# Mutating a minibinder against a bacterial ArsR-type protein

The target is a bacterial HTH arsR-type domain-containing protein.

Target sequence: MMILADRLMTAAHLDRLRILGLCAHADLTVSELAEILDLRRERVARHVRMLARADFLCGNGQRPLSSYHLNAGGKDGGLVQFLVDLLPHDDGCHKRDLERLEAVQDAWSKGTAA

Starting minibinder: SAKKWAKKLLKRVGKVDEEEYEKMVKKFKERYEKWVEEDEDDDEEEAEENLMLFIALLYSYYVKEKKNQ

Folding the sequences together gives this model.
Amino acid sequence: MMILADRLMTAAHLDRLRILGLCAHADLTVSELAEILDLRRERVARHVRMLARADFLCGNGQRPLSSYHLNAGGKDGGLVQFLVDLLPHDDGCHKRDLERLEAVQDAWSKGTAA
Amino acid sequence: SAKKWAKKLLKRVGKVDEEEYEKMVKKFKERYEKWVEEDEDDDEEEAEENLMLFIALLYSYYVKEKKNQ
Repeated sequence: MMILADRLMTAAHLDRLRILGLCAHADLTVSELAEILDLRRERVARHVRMLARADFLCGNGQRPLSSYHLNAGGKDGGLVQFLVDLLPHDDGCHKRDLERLEAVQDAWSKGTAA
Repeated sequence: SAKKWAKKLLKRVGKVDEEEYEKMVKKFKERYEKWVEEDEDDDEEEAEENLMLFIALLYSYYVKEKKNQ
């Protein structure tokens, strides 16, 4: 329980859960996450750093241009998937995050930035 | 909000054992508050709501582990 609780403390923040939910669907940069989440880039960068240090996210590339995806295959992949599976899909904030992600993905496939 | 997410998580659990839930609050509140003081830049309202979210997640995991026994 105690070791699990420490891991949950890192993930148990609304904005960090929102980030995990998005990164489960796509590789995203801090700038893209900030745009989708409607959060200041500096706050998102801090959250991403915390999640990456705790092995909830995998980064690729060189900061600050790194993209991040969910670390479902690591030591605690089961915990990461548990967290993502618990996200309230019927919540307005969560729905808006996913809608914005879809819009960004559509813009990329059409060759325009959203 | 984090509070709204916490409430939705607890609804998905179904029947919440309030005594066990309150034991978790007592057990982890001080530790979470210390963690926030050291590692978060949240304001007090954000920290309080994220505590609710943390306990709701912990309780949800506890119930899941019991069902898998």

All structures and effects here are computed rather than measured, with each outcome drawn from comparing how a structure prediction model rates the interfaces.

## Polar contacts around the rim

The first variant combines K8→R and R12→W in the binder's first helix. K8 forms salt bridges with target D90 and D91, while R12 hydrogen-bonds to the target backbone at D85, L86 and L87. Predicted affinity is about unchanged, so the starting design remains the current lead. R8 keeps only a contact with target P88, and W12 finds no steady partner, suggesting that these polar links can be spared here.

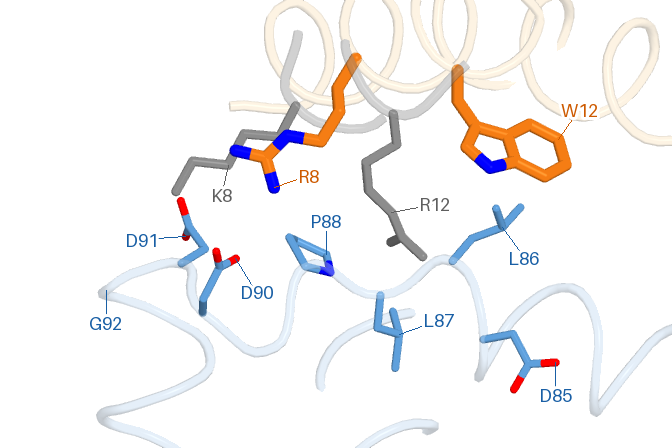
K8→R and R12→W near target D85 to P88, D90 and D91, with old side chains gray, new ones orange and target residues blue. The close-ups each come from a single predicted structure, whose polar contacts are dashed; the text goes by what most predictions agree on, which may be fewer bonds.

E46→W and N50→T alter the third helix, where E46 pairs with target R43, and N50 touches target H13 and hydrogen-bonds to the backbone of target L14. The pair is computed to be neutral. W46 has no lasting contact, and T50 stays against H13 without the hydrogen bond. Neither lost link seems essential in this setting.

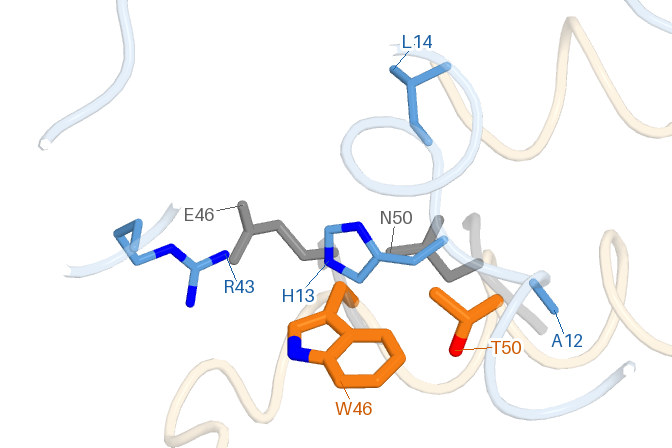
E46→W and N50→T beside target A12, H13, L14 and R43.

## The aromatic side chains and their neighbors

S1→Y replaces a residue that grazes target L14, and F28→L removes a second-helix ring resting on target A5. Together they are predicted to destabilize the complex. Y1 makes no steady contact, L28 scarcely reaches A5, and binder W5 loses its hold on target R18 and D91. Leucine may fill the space less well than phenylalanine, though either mutation could be responsible.

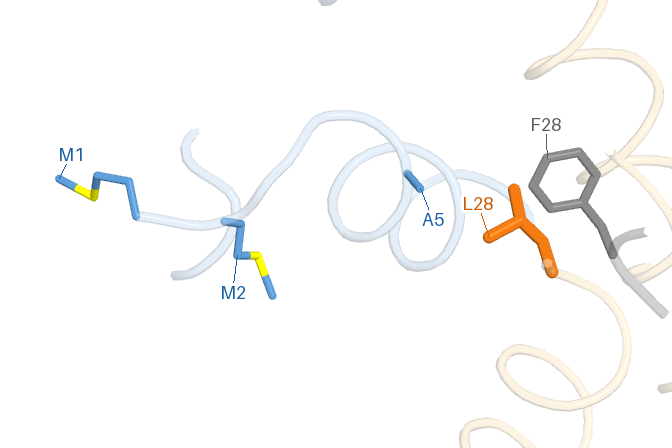
F28→L near target M1, M2 and A5.

Next come W5→I and D41→E. W5 lies among target L14, L17, R18, L87, P88 and H94 and hydrogen-bonds to target D91, while D41, in a loop, skims target R43 and R46. Predicted affinity holds level. I5 only brushes L14 and L17, and E41 has no stable partner. The contacts do not explain why so much packing can go at no apparent cost.

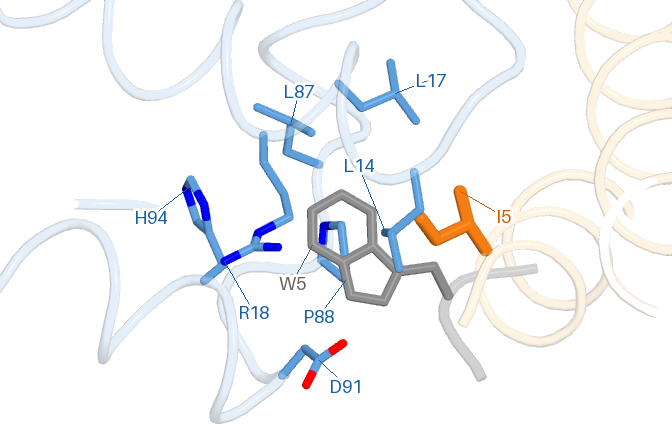
W5→I among target L14, L17, R18, L87, P88, D91 and H94.

R31→E and W35→E put acids on the second helix, where R31 forms a salt bridge with target D6 and W35 covers target M9, T10 and M50. The computed effect is negligible. Both glutamates still touch M9 but sit close to the like charge of D6. A new salt bridge between binder K4 and target D91 may offset the repulsion.

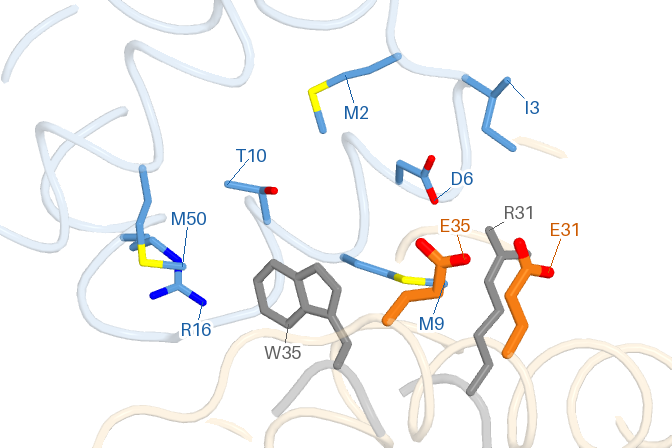
R31→E and W35→E facing target D6, M9, T10 and M50.

K8→Y removes the charge facing target D90 and D91, while W35→F shrinks the ring over target M9, T10 and M50. The complex is predicted to be about as stable as before. Y8 leans on target P88, and F35 retains M9 and M50, so a smaller ring appears adequate for this largely nonpolar patch.

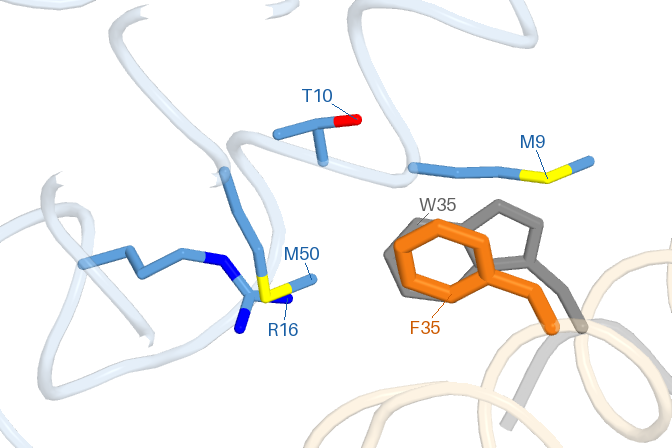
W35→F beside target M9, T10 and M50.

E40→Q neutralizes a loop residue paired with target R16, and Y62→L replaces a third-helix ring just within reach of target M1. Predicted affinity hardly moves. Q40 makes only glancing contacts, while L62 settles against M1 and binder L58 reaches target L4. The added packing might balance the lost salt bridge.

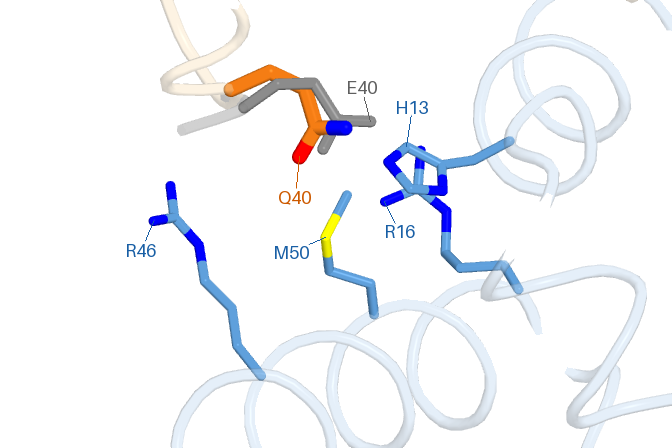
E40→Q near target R16, R46 and M50.

Another variant joins K8→L, at the lysine bridging to target D90 and D91, with F54→Y, at a third-helix ring lying against target L8, M9 and A12. It is computed to be neither favorable nor unfavorable. The new leucine touches target P88 and D91, and Y54 keeps the ring's contacts while hydrogen-bonding to the backbone of target A5. There seems to be room for a hydroxyl, though its bond may only repay the cost of shedding water.

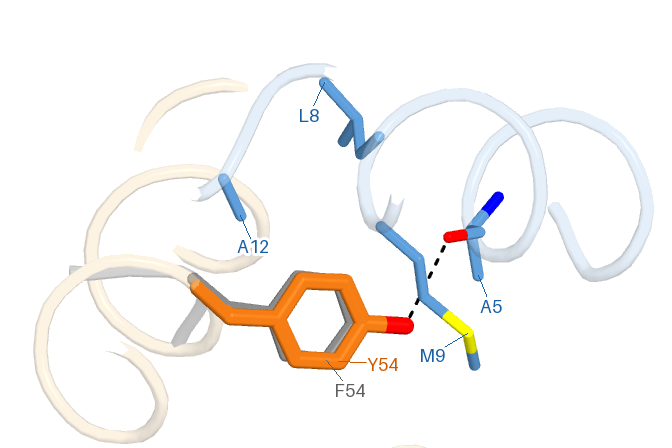
F54→Y against target A5, L8, M9 and A12.

W35→Y changes the ring on target M9, T10 and M50, and D41→E lengthens the acid loosely adjoining target R43 and R46. Predicted stability stays much the same. Y35 keeps M9 and hydrogen-bonds to T10, E41 grazes R46, and binder E40 gains a salt bridge to that arginine. Polar contacts may be standing in for lost packing.

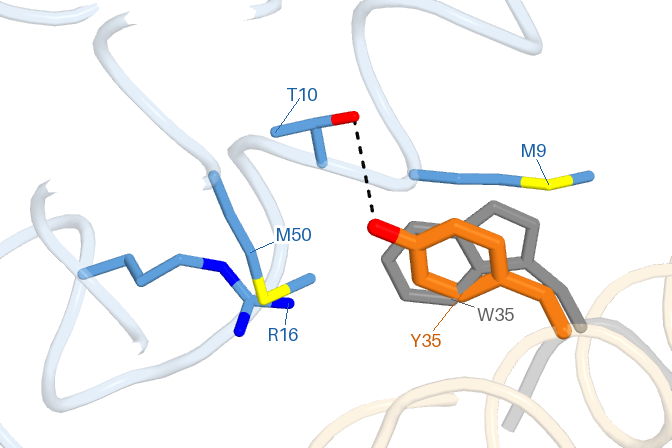
W35→Y with target M9, T10 and M50.

R12→W and N50→T now appear together, replacing side chains that hydrogen-bond to the target backbone at D85 to L87 and at L14, respectively. Predicted affinity falls. W12 only skims target L86, T50 rests on target A12, and binder K8 loses target P88 and D91. Each mutation was tolerated with a different partner, which suggests that the binder can spare either backbone anchor but not both.

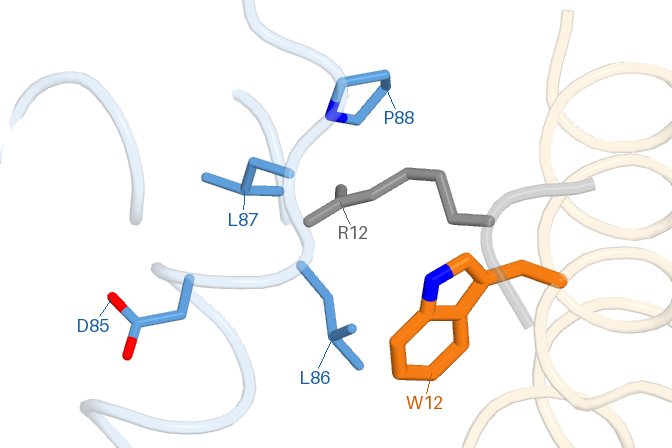
R12→W beside target D85, L86, L87 and P88.

A2→L enlarges a first-helix residue that lightly touches target L14, accompanied by W35→Y over target M9, T10 and M50. The result is computed to be neutral. L2 finds no steady partner, and Y35 again hydrogen-bonds to T10. Binder W5 loses some contacts while binder S60 gains one with target F82, perhaps an even trade.

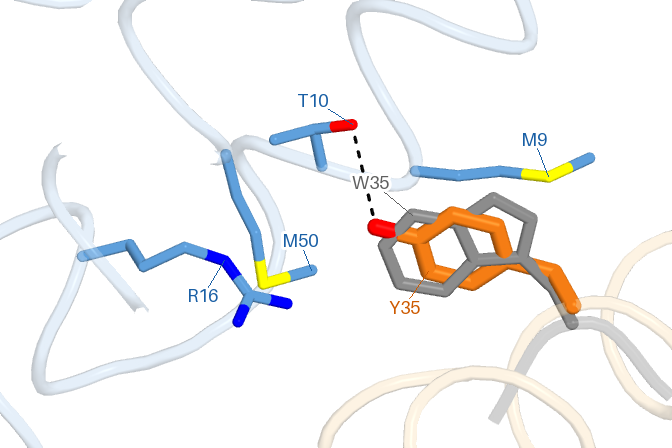
W35→Y near target M9, T10, R16 and M50.

## The flanks near target R46 and L86

L9→I reshapes a first-helix side chain touching target L86, and D39→Y replaces an acid at the end of the second helix, in faint contact with target R46 and M50. This pair is predicted to stabilize the complex, and both mutations enter the current lead. I9 still touches L86, and Y39 makes a backbone hydrogen bond with R46. Binder E40 also pairs with R46, while binder L53 and L57 reach target A12 and A11. The helices may sit more snugly, but those secondary contacts also occur in neutral variants, and neither mutation can be credited alone.

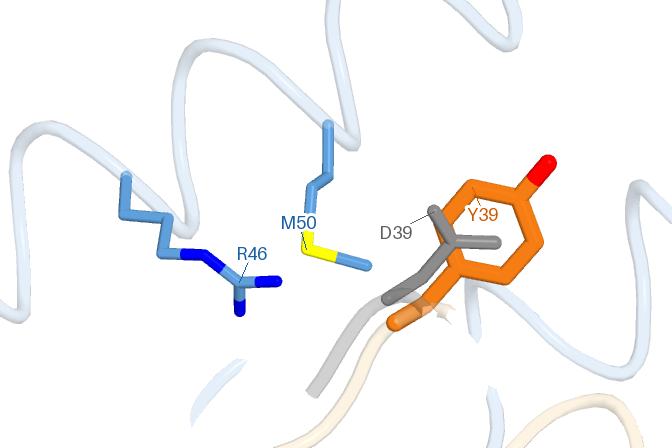
D39→Y beside target R46 and M50.

On this new background, R12→K changes the residue bonded to the backbone of target D85 and L86, and W35→F trims the ring now against target D6, M9 and T10. Predicted affinity is essentially the same. K12 keeps those bonds and also reaches the backbone of target L87, while F35 holds only M9. Lysine's charged amine appears a suitable donor for these backbone oxygens.

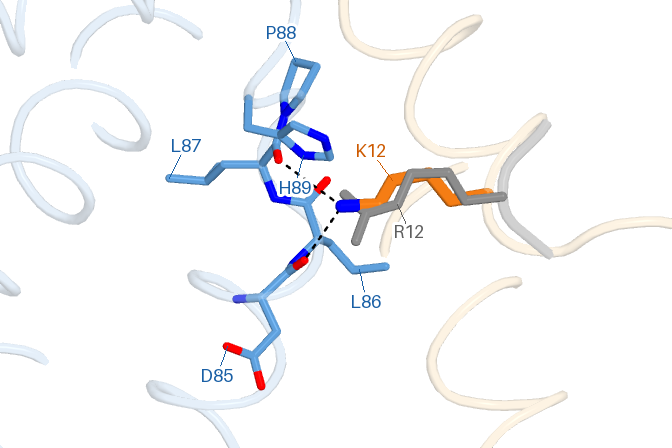
R12→K along target D85 to H89.

K4→G removes a first-helix side chain that brushes target D91, and W5→L replaces the large ring between target L14, L17, P88 and H94. The computed stability matches the current lead's. G4 has no steady contact and L5 keeps only P88. As with isoleucine at position 5, the contacts leave this tolerance unexplained.

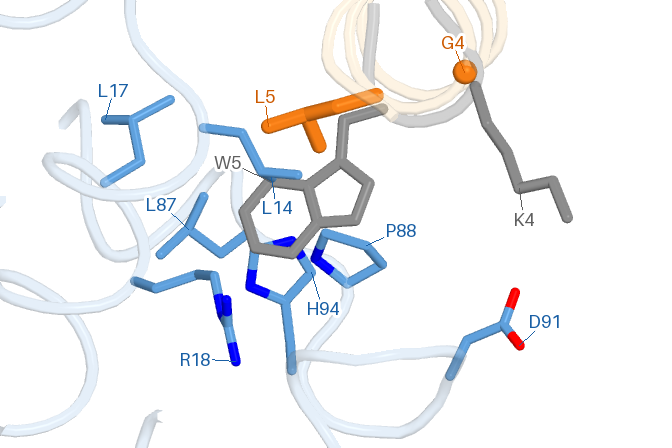
K4→G and W5→L near target L14, L17, P88, D91 and H94.

K4→R and R12→K exchange basic residues, one at the fringe of target D91 and the other bonded to the backbone of target D85 and L86. Predicted affinity rises, and both are carried forward. R4 forms a salt bridge with D91, and K12 extends its hydrogen bonding to target L87. Arginine's reach may suit the acidic loop, but K4 made the same bridge in neutral variants, so the benefit could depend on the combination.

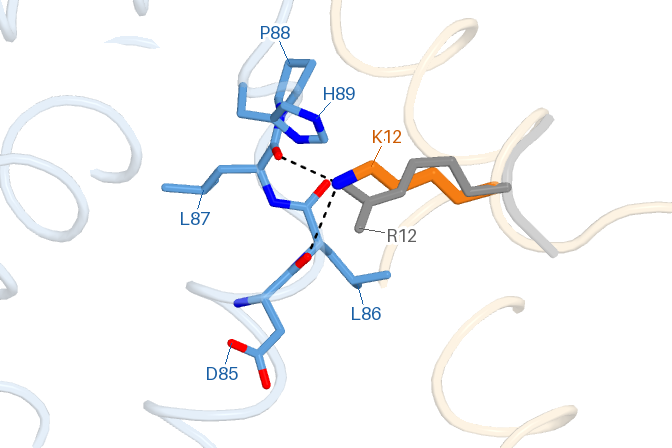
R12→K next to target D85, L86 and L87.

## Packing along the helices and the adjoining loop

D42→L replaces a loop residue hydrogen-bonded to target H13, and L58→Y enlarges a third-helix residue resting on target L8. The combination is computed to be favorable and becomes the current lead. L42 only grazes H13, Y58 stays on L8, and binder S60 gains contact with target F82. The larger ring may cover the nonpolar surface better, though the contacts offer little explanation and do not separate the mutations.

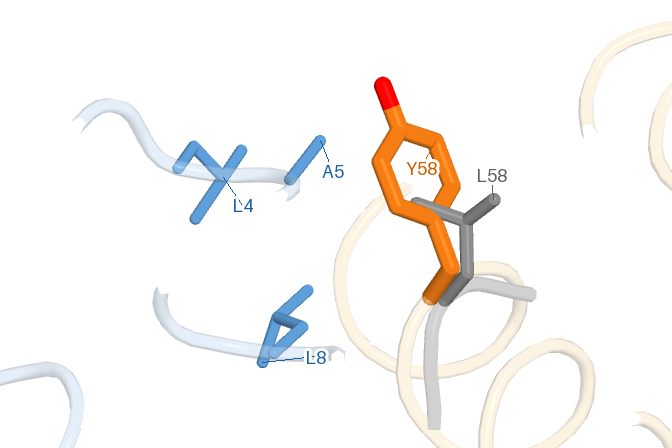
L58→Y against target L4, A5 and L8.

W5→K puts a charge in place of the ring among target L14, L17, P88 and H94, while F28→L shrinks a residue now only skimming target A5 and M9. The pair is computed to be unfavorable. K5 touches L14, pairs with target D91 and hydrogen-bonds to H94, but L28 has no steady contact and binder K12 loses part of its grip. Since other W5 replacements were tolerated and F28→L has accompanied an earlier decline, the lost phenylalanine is a plausible but unproven cause.

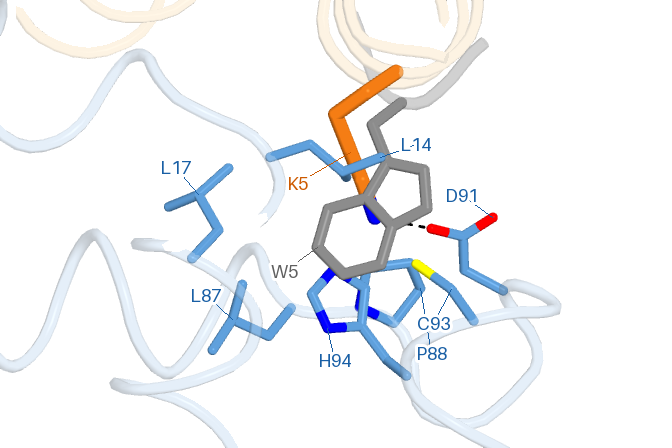
W5→K among target L14, L17, P88, D91 and H94.

A2→P alters the residue at the edge of target L14, together with W35→Y over target D6, M9 and T10. Predicted affinity shows no real shift. P2 still brushes L14, and Y35 retains only M9. Proline is probably tolerated because a helix's first turn does not need its backbone to donate a hydrogen bond.

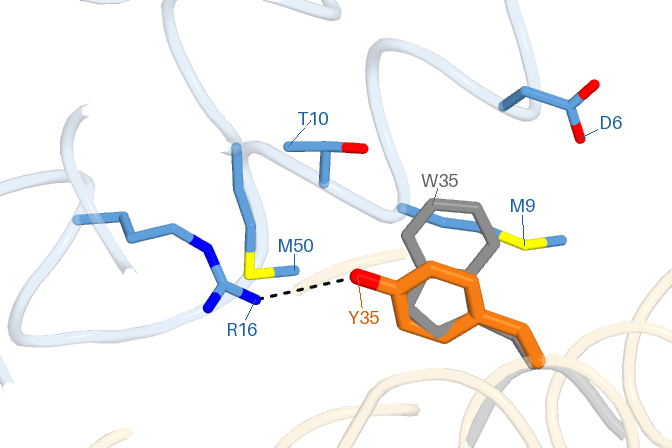
W35→Y facing target D6, M9 and T10.

Y39→E returns an acid to the position making a backbone hydrogen bond with target R46, and S60→Y enlarges a small third-helix residue against target F82 and L86. The variant is predicted to destabilize the complex. E39 keeps the bond and adds a salt bridge to target R53, and Y60 touches the same partners as serine, but binder F54 loses target A12. The bulk at 60 may shift the helix, or position 39 may prefer tyrosine to an acid.

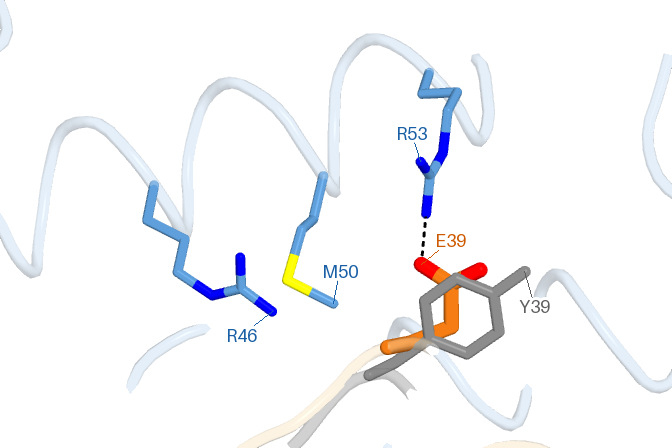
Y39→E near target R46, M50 and R53.

## The interface as a whole

The best design carries K4→R, L9→I, R12→K, D39→Y, D42→L and L58→Y, and its complex is predicted to be far more favorable than the starting one.

Best design: SAKRWAKKILKKVGKVDEEEYEKMVKKFKERYEKWVEEYEDLDEEEAEENLMLFIALYYSYYVKEKKNQ

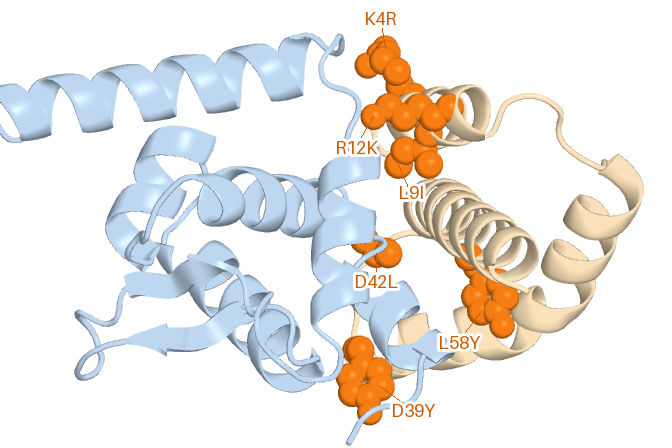
The whole complex, with the target pale blue, the binder pale orange and side chains that differ from the start as orange spheres.

The predictions favor a nonpolar center with polar anchors around it. Binder L53, F54, L57, Y58 and Y61 cover the target surface formed by L4, L8, M9, A12, L17, F82 and L83, although of these binder positions only 54 and 58 were varied. On the first helix, the favored arrangement has arginine at 4 facing target D91, isoleucine at 9 against target L86, and lysine at 12 donating hydrogen bonds to the target backbone. Tyrosine at 39 and leucine at 42 are preferred to the original aspartates, each as part of a pair of mutations.

Binder W5 and W35 make broad contacts yet accept several replacements, so contact area alone is a poor guide. The predictions instead favor keeping phenylalanine at 28 and a small residue at 60, with the caveat that neither was changed alone. They argue against combining an acid at 39 with a bulky ring at 60, and against giving up the hydrogen bonds from positions 12 and 50 to the target backbone at the same time.